Student: The target is a STAS/SEC14 domain-containing protein from Eubacteriales, with this sequence: MKRIKDKFESEYDDIQLAINKKSFELNYNGGTIWCEHLDGMGINDQEVIAKFKGDLSKMMRPSVSSNVIINLDETKITESISNEIVEGLVGDNKRLRKVAFVGVDKKHYSLFKKIHNYSGAIVEFFDDYEKAKEWVL

The starting binder is a nanobody, numbered sequentially along its chain: QVQLAETGGGLVQPGGARTLSCAASESISSFNIMGWYRQAPGKPRELVAEILRGGTTIYGDSLKGRFTISRDNAANTVNLQMNNLAPEDTALYYCNAQLYPSDETEEYWGQGTQVTVSS

Tutor: Every structure and outcome here is a computed prediction, with no measurement behind it.

Student: Is the R53→P + I58→V + Y100→N candidate worse at binding the target than the starting design?

Tutor: Yes, it is predicted to be far worse, so the start remains the incumbent. There, the binder's R53 forms a salt bridge with target E79, its I58 rests on target V90 and Y118, and its Y100 lies against target S110, L111 and K114. The candidate has no reliable placement. Losing a charge and nonpolar surface together may be too much, but no single substitution can be blamed.

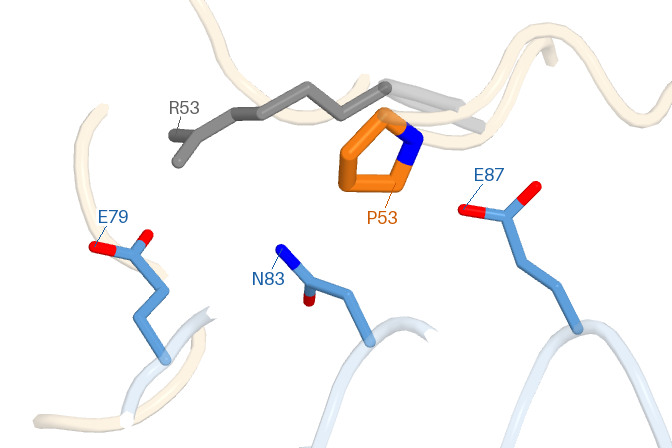
R53→P near target E79, N83 and E87, with the old side chain gray, the new one orange and target residues blue. Only one of the repeated predictions is pictured each time, with dashes for its possible hydrogen bonds; a bond that most other predictions lack is treated as absent in the text.

Student: Does Y100→I + S102→G + D103→Y weaken or strengthen the association?

Tutor: It weakens the predicted association. In CDR3, isoleucine at 100 keeps target S110 and L111 but loses K114, while position 102 stays peripheral. Tyrosine at 103 retains the contact with target K106 and the backbone hydrogen bond to S110, and adds packing on K107. The cost may be the lost ring at 100 or the lost negative charge beside those lysines.

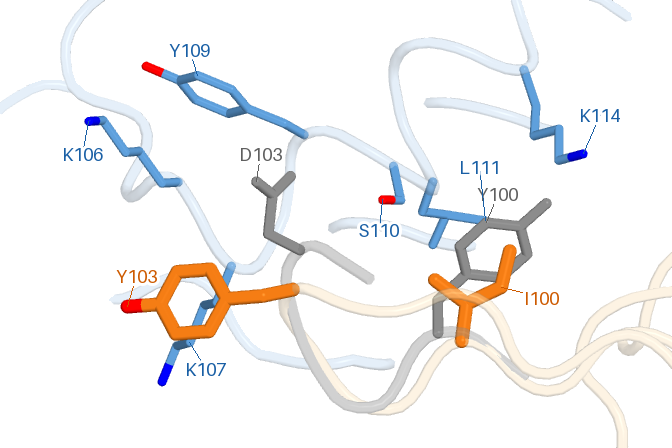
D103→Y and Y100→I with target K106, K107, S110, L111 and K114.

Student: Suppose someone swaps in R53→Y + Y100→T. Is that an upgrade for binding?

Tutor: No, a large predicted downgrade, with no dependable bound arrangement. Tyrosine cannot reproduce the arginine's salt bridge to target E79, and threonine offers much less surface to target L111 and K114. Either loss could be responsible.

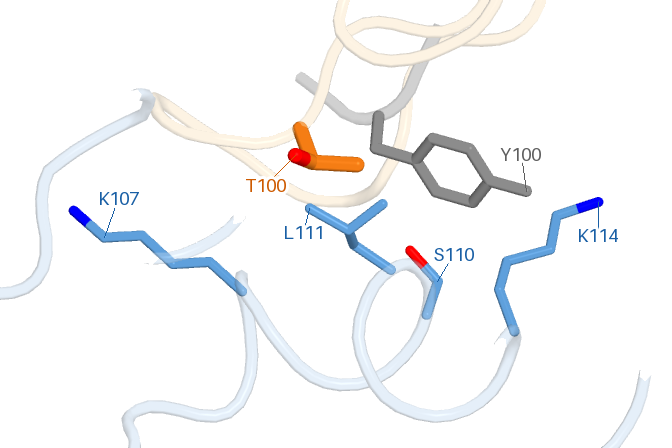
Y100→T beside target K107, S110, L111 and K114.

Student: Is Q98→F worse at binding than the incumbent?

Tutor: Yes, it is computed to be worse. This CDR3 glutamine hydrogen-bonds to target K114, whereas phenylalanine leans on target S110, L111 and K114. New polar contacts appear elsewhere, but binder Y100 loses its packing on target S110 and K114, and binder D103 loses its backbone bond to S110. The new ring seems to compete for an occupied patch.

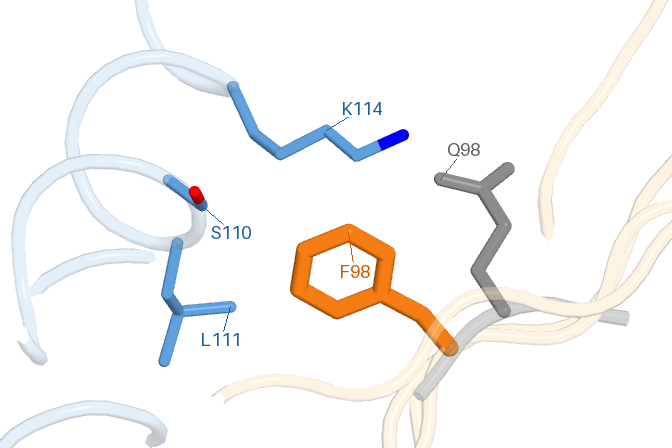
Q98→F with target S110, L111 and K114.

Student: Does T105→V weaken or strengthen the association?

Tutor: It strengthens it in the prediction, and this candidate becomes the incumbent. The CDR3 threonine only grazes target S110, and valine makes no lasting target contact. However, binder N32 gains a hydrogen bond to target N83, and binder D103 gains a backbone-to-backbone bond with target K107. The benefit is probably indirect, perhaps through the shape of the loop.

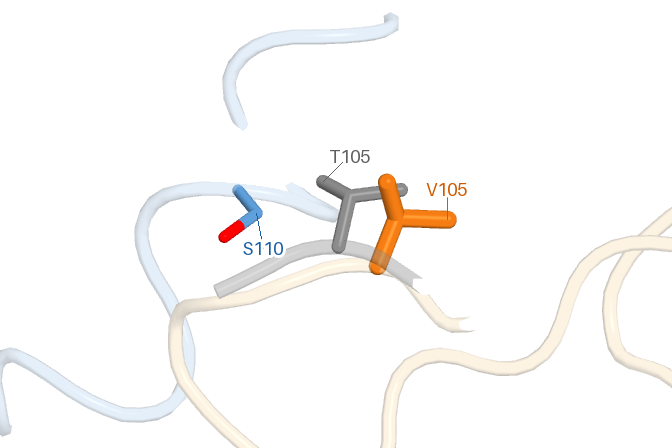
T105→V near target S110.

Student: Would swapping in S30→R + T56→A + Y100→F be an upgrade?

Tutor: Yes, a predicted upgrade, and all three substitutions carry forward. Position 30 in CDR1 goes from no steady contact to brushing target E79. Alanine at 56 in CDR2 gives up threonine's hydrogen bonds and packing with target E87, and lightly touches target V90 and Y118. Phenylalanine at 100 keeps tyrosine's partners, so that packing needs no hydroxyl.

Elsewhere, binder N32 settles against target L111 and binder I58 against target N117, while binder E50 and L52 each lose some packing. The interface may sit more comfortably overall, though the credit cannot be divided.

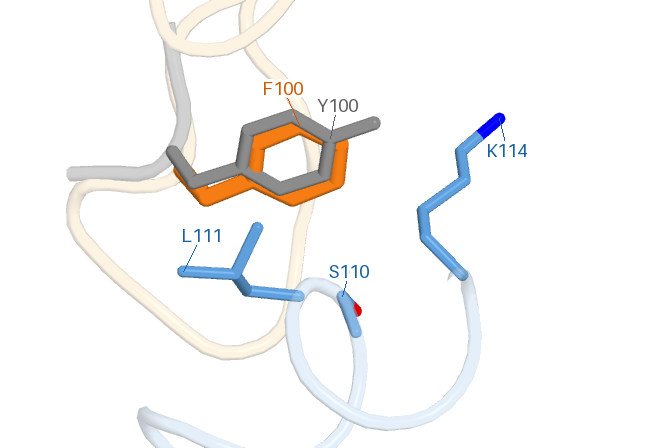
Y100→F against target S110, L111 and K114.

Student: Is L52→T + Q98→F a worse binder than this incumbent?

Tutor: Yes, far worse by prediction, and its position on the target is uncertain. In the incumbent, binder L52 rests on target Y118 and binder Q98 just reaches target K114. Phenylalanine at 98 is a suspect, given its result alone, but this pair cannot tell us what threonine contributes.

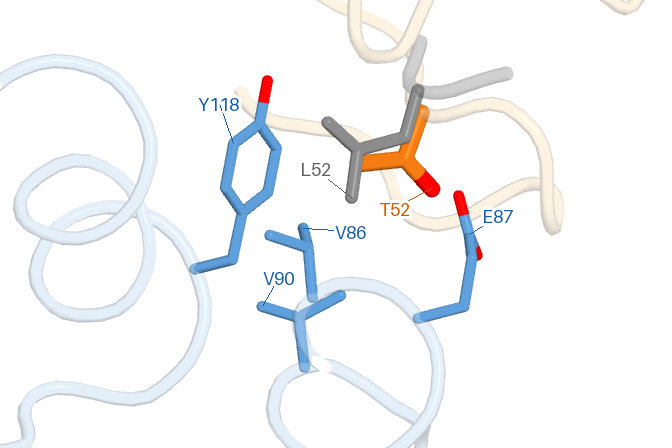
L52→T near target V86, E87, V90 and Y118.

Student: Does R53→I loosen or tighten the association?

Tutor: It is expected to loosen it greatly. This CDR2 position trades its salt bridge with target E79 for packing on target N83. Neighbouring binder residues regain contacts with target E87 and Y118, but binder N32 and I58 lose target L111 and N117, respectively. A short, nonpolar side chain probably suits this acidic, polar stretch less well than a long, positive one.

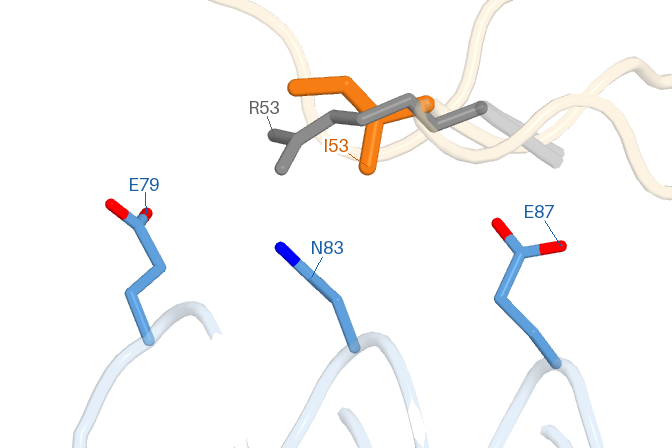
R53→I with target E79, N83 and E87.

Student: Suppose the candidate carries I58→V + Q98→F + E104→D. Is that an upgrade?

Tutor: No, a steep computed downgrade, with no trustworthy complex to inspect. Beforehand, binder I58 lies against target N117 and Y118, while binder Q98 and E104 skim target K114 and S110, respectively. Two side chains shorten and one grows, and their effects cannot be separated here.

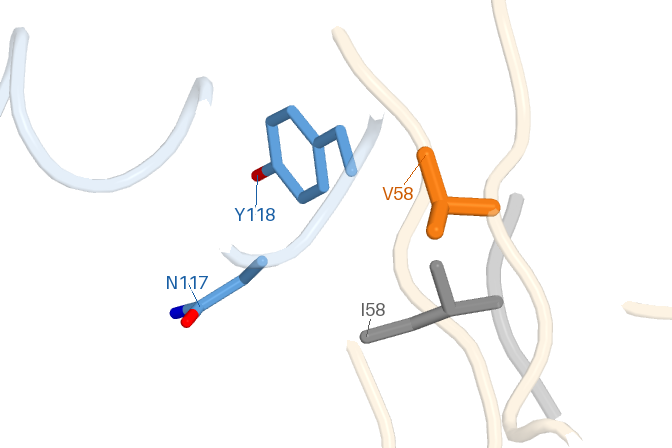
I58→V, one of this candidate's substitutions, beside target N117 and Y118.

Student: Is I58→V on its own worse than the incumbent?

Tutor: Yes, modelled binding is far worse. Valine still meets target Y118 but no longer packs against N117, and binder N32 loses target L111. Gains elsewhere, including a salt bridge from binder E50 to target K114, do not compensate. Valine is only one carbon smaller, which suggests that the fit here depends closely on reach.

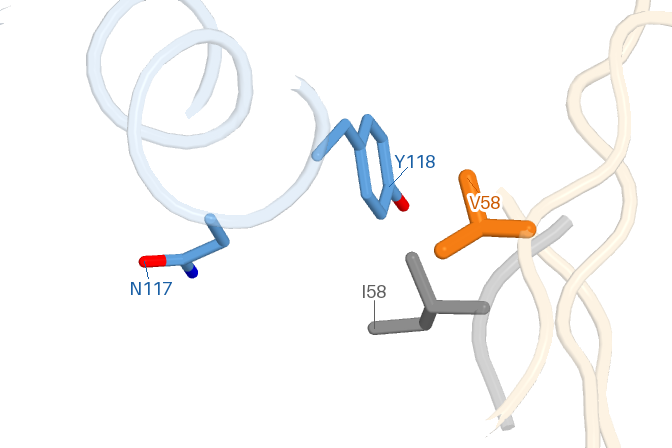
I58→V alone, with target N117 and Y118.

Student: Does I58→V + Q98→F weaken or strengthen the association?

Tutor: It weakens it sharply in the prediction, leaving no credible docked arrangement. The pair alters the binder's packing on target N117 and Y118 and its light contact with target K114. Each substitution is unfavorable alone, and nothing suggests that one rescues the other.

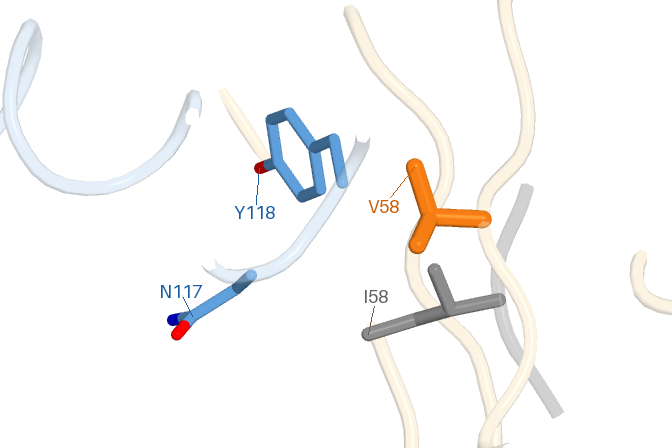
I58→V from the paired substitutions, near target N117 and Y118.

Student: What if someone swaps in P101→G + E104→D? Would binding improve?

Tutor: No, that is a large predicted downgrade. The binder's proline has no stable target contact and glycine merely brushes target K107, while either acid at 104 grazes target S110. Binder Q98 regains its bond to target K114, but binder D103 loses its backbone bond with target K107, and binder N32 and I58 lose packing. Proline restricts a backbone and glycine frees it, so CDR3 may lose a useful shape, although the shorter acid could also matter.

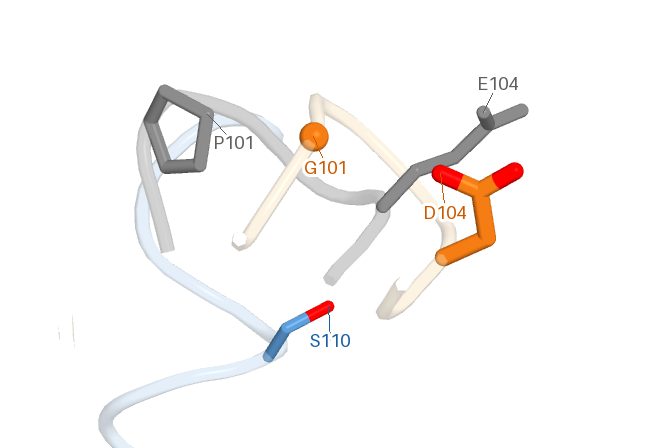
E104→D and P101→G near target S110.

Student: Is A56→T + F100→Y worse at binding than the incumbent?

Tutor: Yes, it is predicted to be worse. Threonine recovers its hydrogen bonds to target E87, and tyrosine covers the same patch as phenylalanine. Yet binder N32 and I58 lose target L111 and N117, so restored hydrogen bonds need not make a better interface. Because binder R30 stays, this reversal supports keeping A56 and F100 as a pair, without showing which matters more.

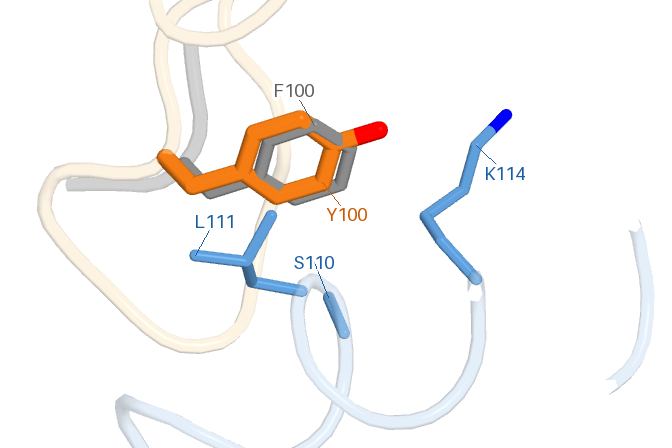
F100→Y beside target S110, L111 and K114.

Student: Does I33→F + L52→T weaken or strengthen the association?

Tutor: It strengthens the modelled association, and both substitutions enter the incumbent. In CDR1, isoleucine at 33 packs only against target K114, whereas phenylalanine spans target L111, K114 and Y118. Threonine at 52 keeps leucine's contact with target Y118 and adds a hydrogen bond to target E87. Binder E50 gains a salt bridge to target K114 and packing on Y118, and binder R53 gains a backbone bond to target E87.

The smaller residue at 52 may make room for the ring at 33, but neither substitution appears alone. L52→T also belongs to an earlier losing pair, so its company evidently matters.

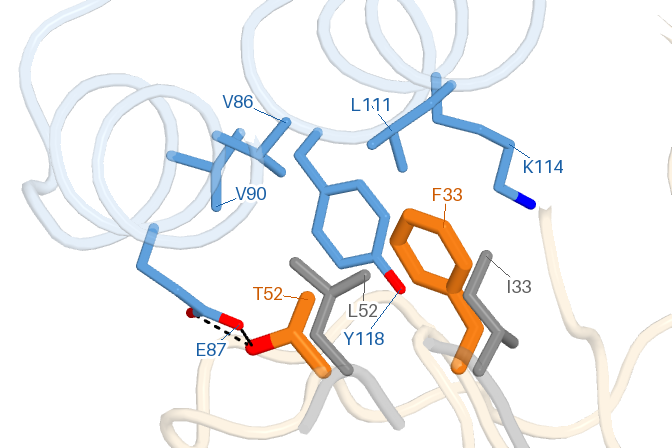
I33→F and L52→T with target E87, L111, K114 and Y118.

Student: Suppose F33→K + T52→N + G55→R goes in. Is that an upgrade?

Tutor: No, a large downgrade is predicted, with no convincing binding position. Lysine replaces the ring that spans target L111, K114 and Y118, and may repel K114. Asparagine changes the group bonding to target E87, and arginine adds bulk where glycine only skims that residue. Any of these could contribute.

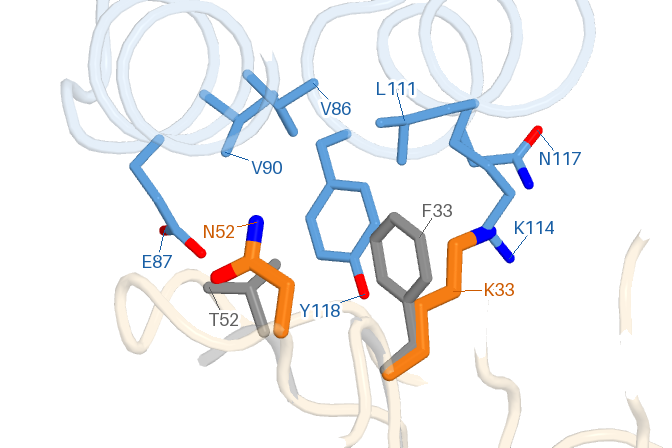
F33→K and T52→N laid onto the earlier design's pose, near target E87, L111, K114 and Y118.

Student: Is I58→F worse at binding than the incumbent?

Tutor: Yes, it is computed to be far worse. Isoleucine fits against target N117 and Y118, while the phenylalanine candidate cannot be placed with confidence. Since valine also fares badly, this site seems to need a particular size and shape as well as a nonpolar surface.

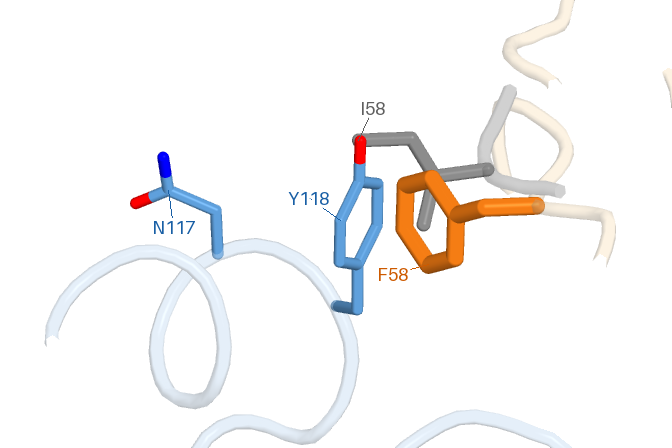
I58→F near target N117 and Y118.

Student: Does Q98→F weaken or strengthen the association in the present incumbent?

Tutor: It weakens it, according to the prediction. The hydrogen bond to target K114 again gives way to packing on target S110, L111 and K114. Binder F100 loses target S110 and L111 and picks up I77, while binder A56 loses target V90. Despite extra packing by binder F33 and R53, the likely problem is again two rings competing for one patch.

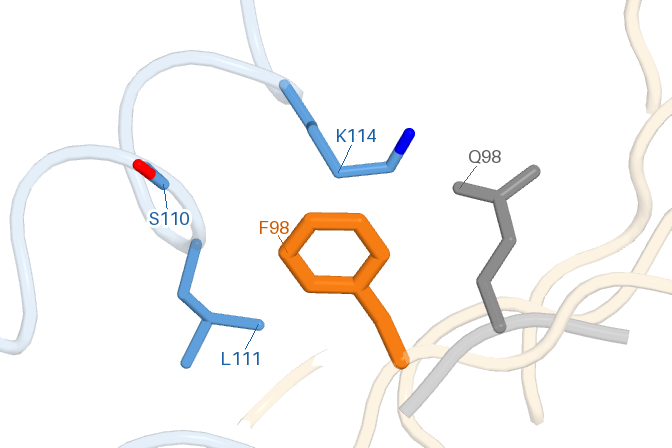
Q98→F against target S110, L111 and K114.

Student: Which design is best overall?

Tutor: The incumbent carrying S30→R + I33→F + L52→T + T56→A + Y100→F + T105→V. It is predicted to bind far better than the start, with a confidently modelled interface.

Its sequence is: QVQLAETGGGLVQPGGARTLSCAASESISRFNFMGWYRQAPGKPRELVAEITRGGATIYGDSLKGRFTISRDNAANTVNLQMNNLAPEDTALYYCNAQLFPSDEVEEYWGQGTQVTVSS

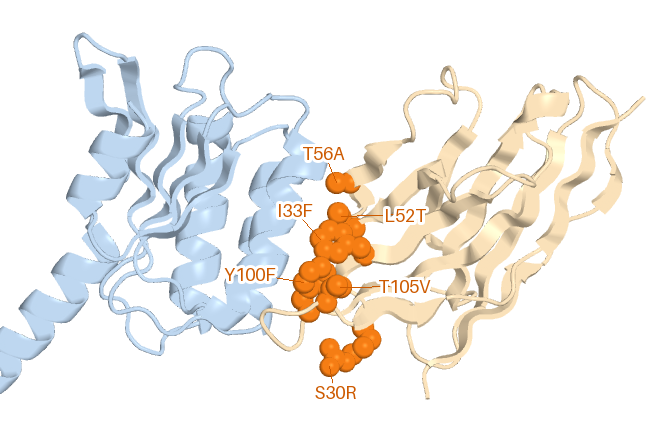
The whole final complex, with the target pale blue, the binder pale orange and side chains that differ from the start as orange spheres.

Student: What does this target want from a binder?

Tutor: The predictions favor nonpolar cover along the target's helical surface from S110 to Y118, supplied by aromatic rings at binder positions 33 and 100, isoleucine at 58 and a small alanine at 56. Polar contacts surround that packing. Binder E50 and Q98 engage target K114, binder N32 bonds to target N83, and binder T52 and the adjoining backbone hold target E87.

They also favor arginine at binder position 53, although its final contact is a backbone bond to target E87 rather than the earlier salt bridge. In CDR3 they favor valine at 105 and keeping P101 through E104, which may position the backbone for bonds to target K107 and S110.

They disfavor phenylalanine at binder position 98, valine or phenylalanine at 58, and isoleucine at 53. Removing the ring at 33 or 100, or the proline at 101, also looks risky, though that evidence comes only from combined substitutions.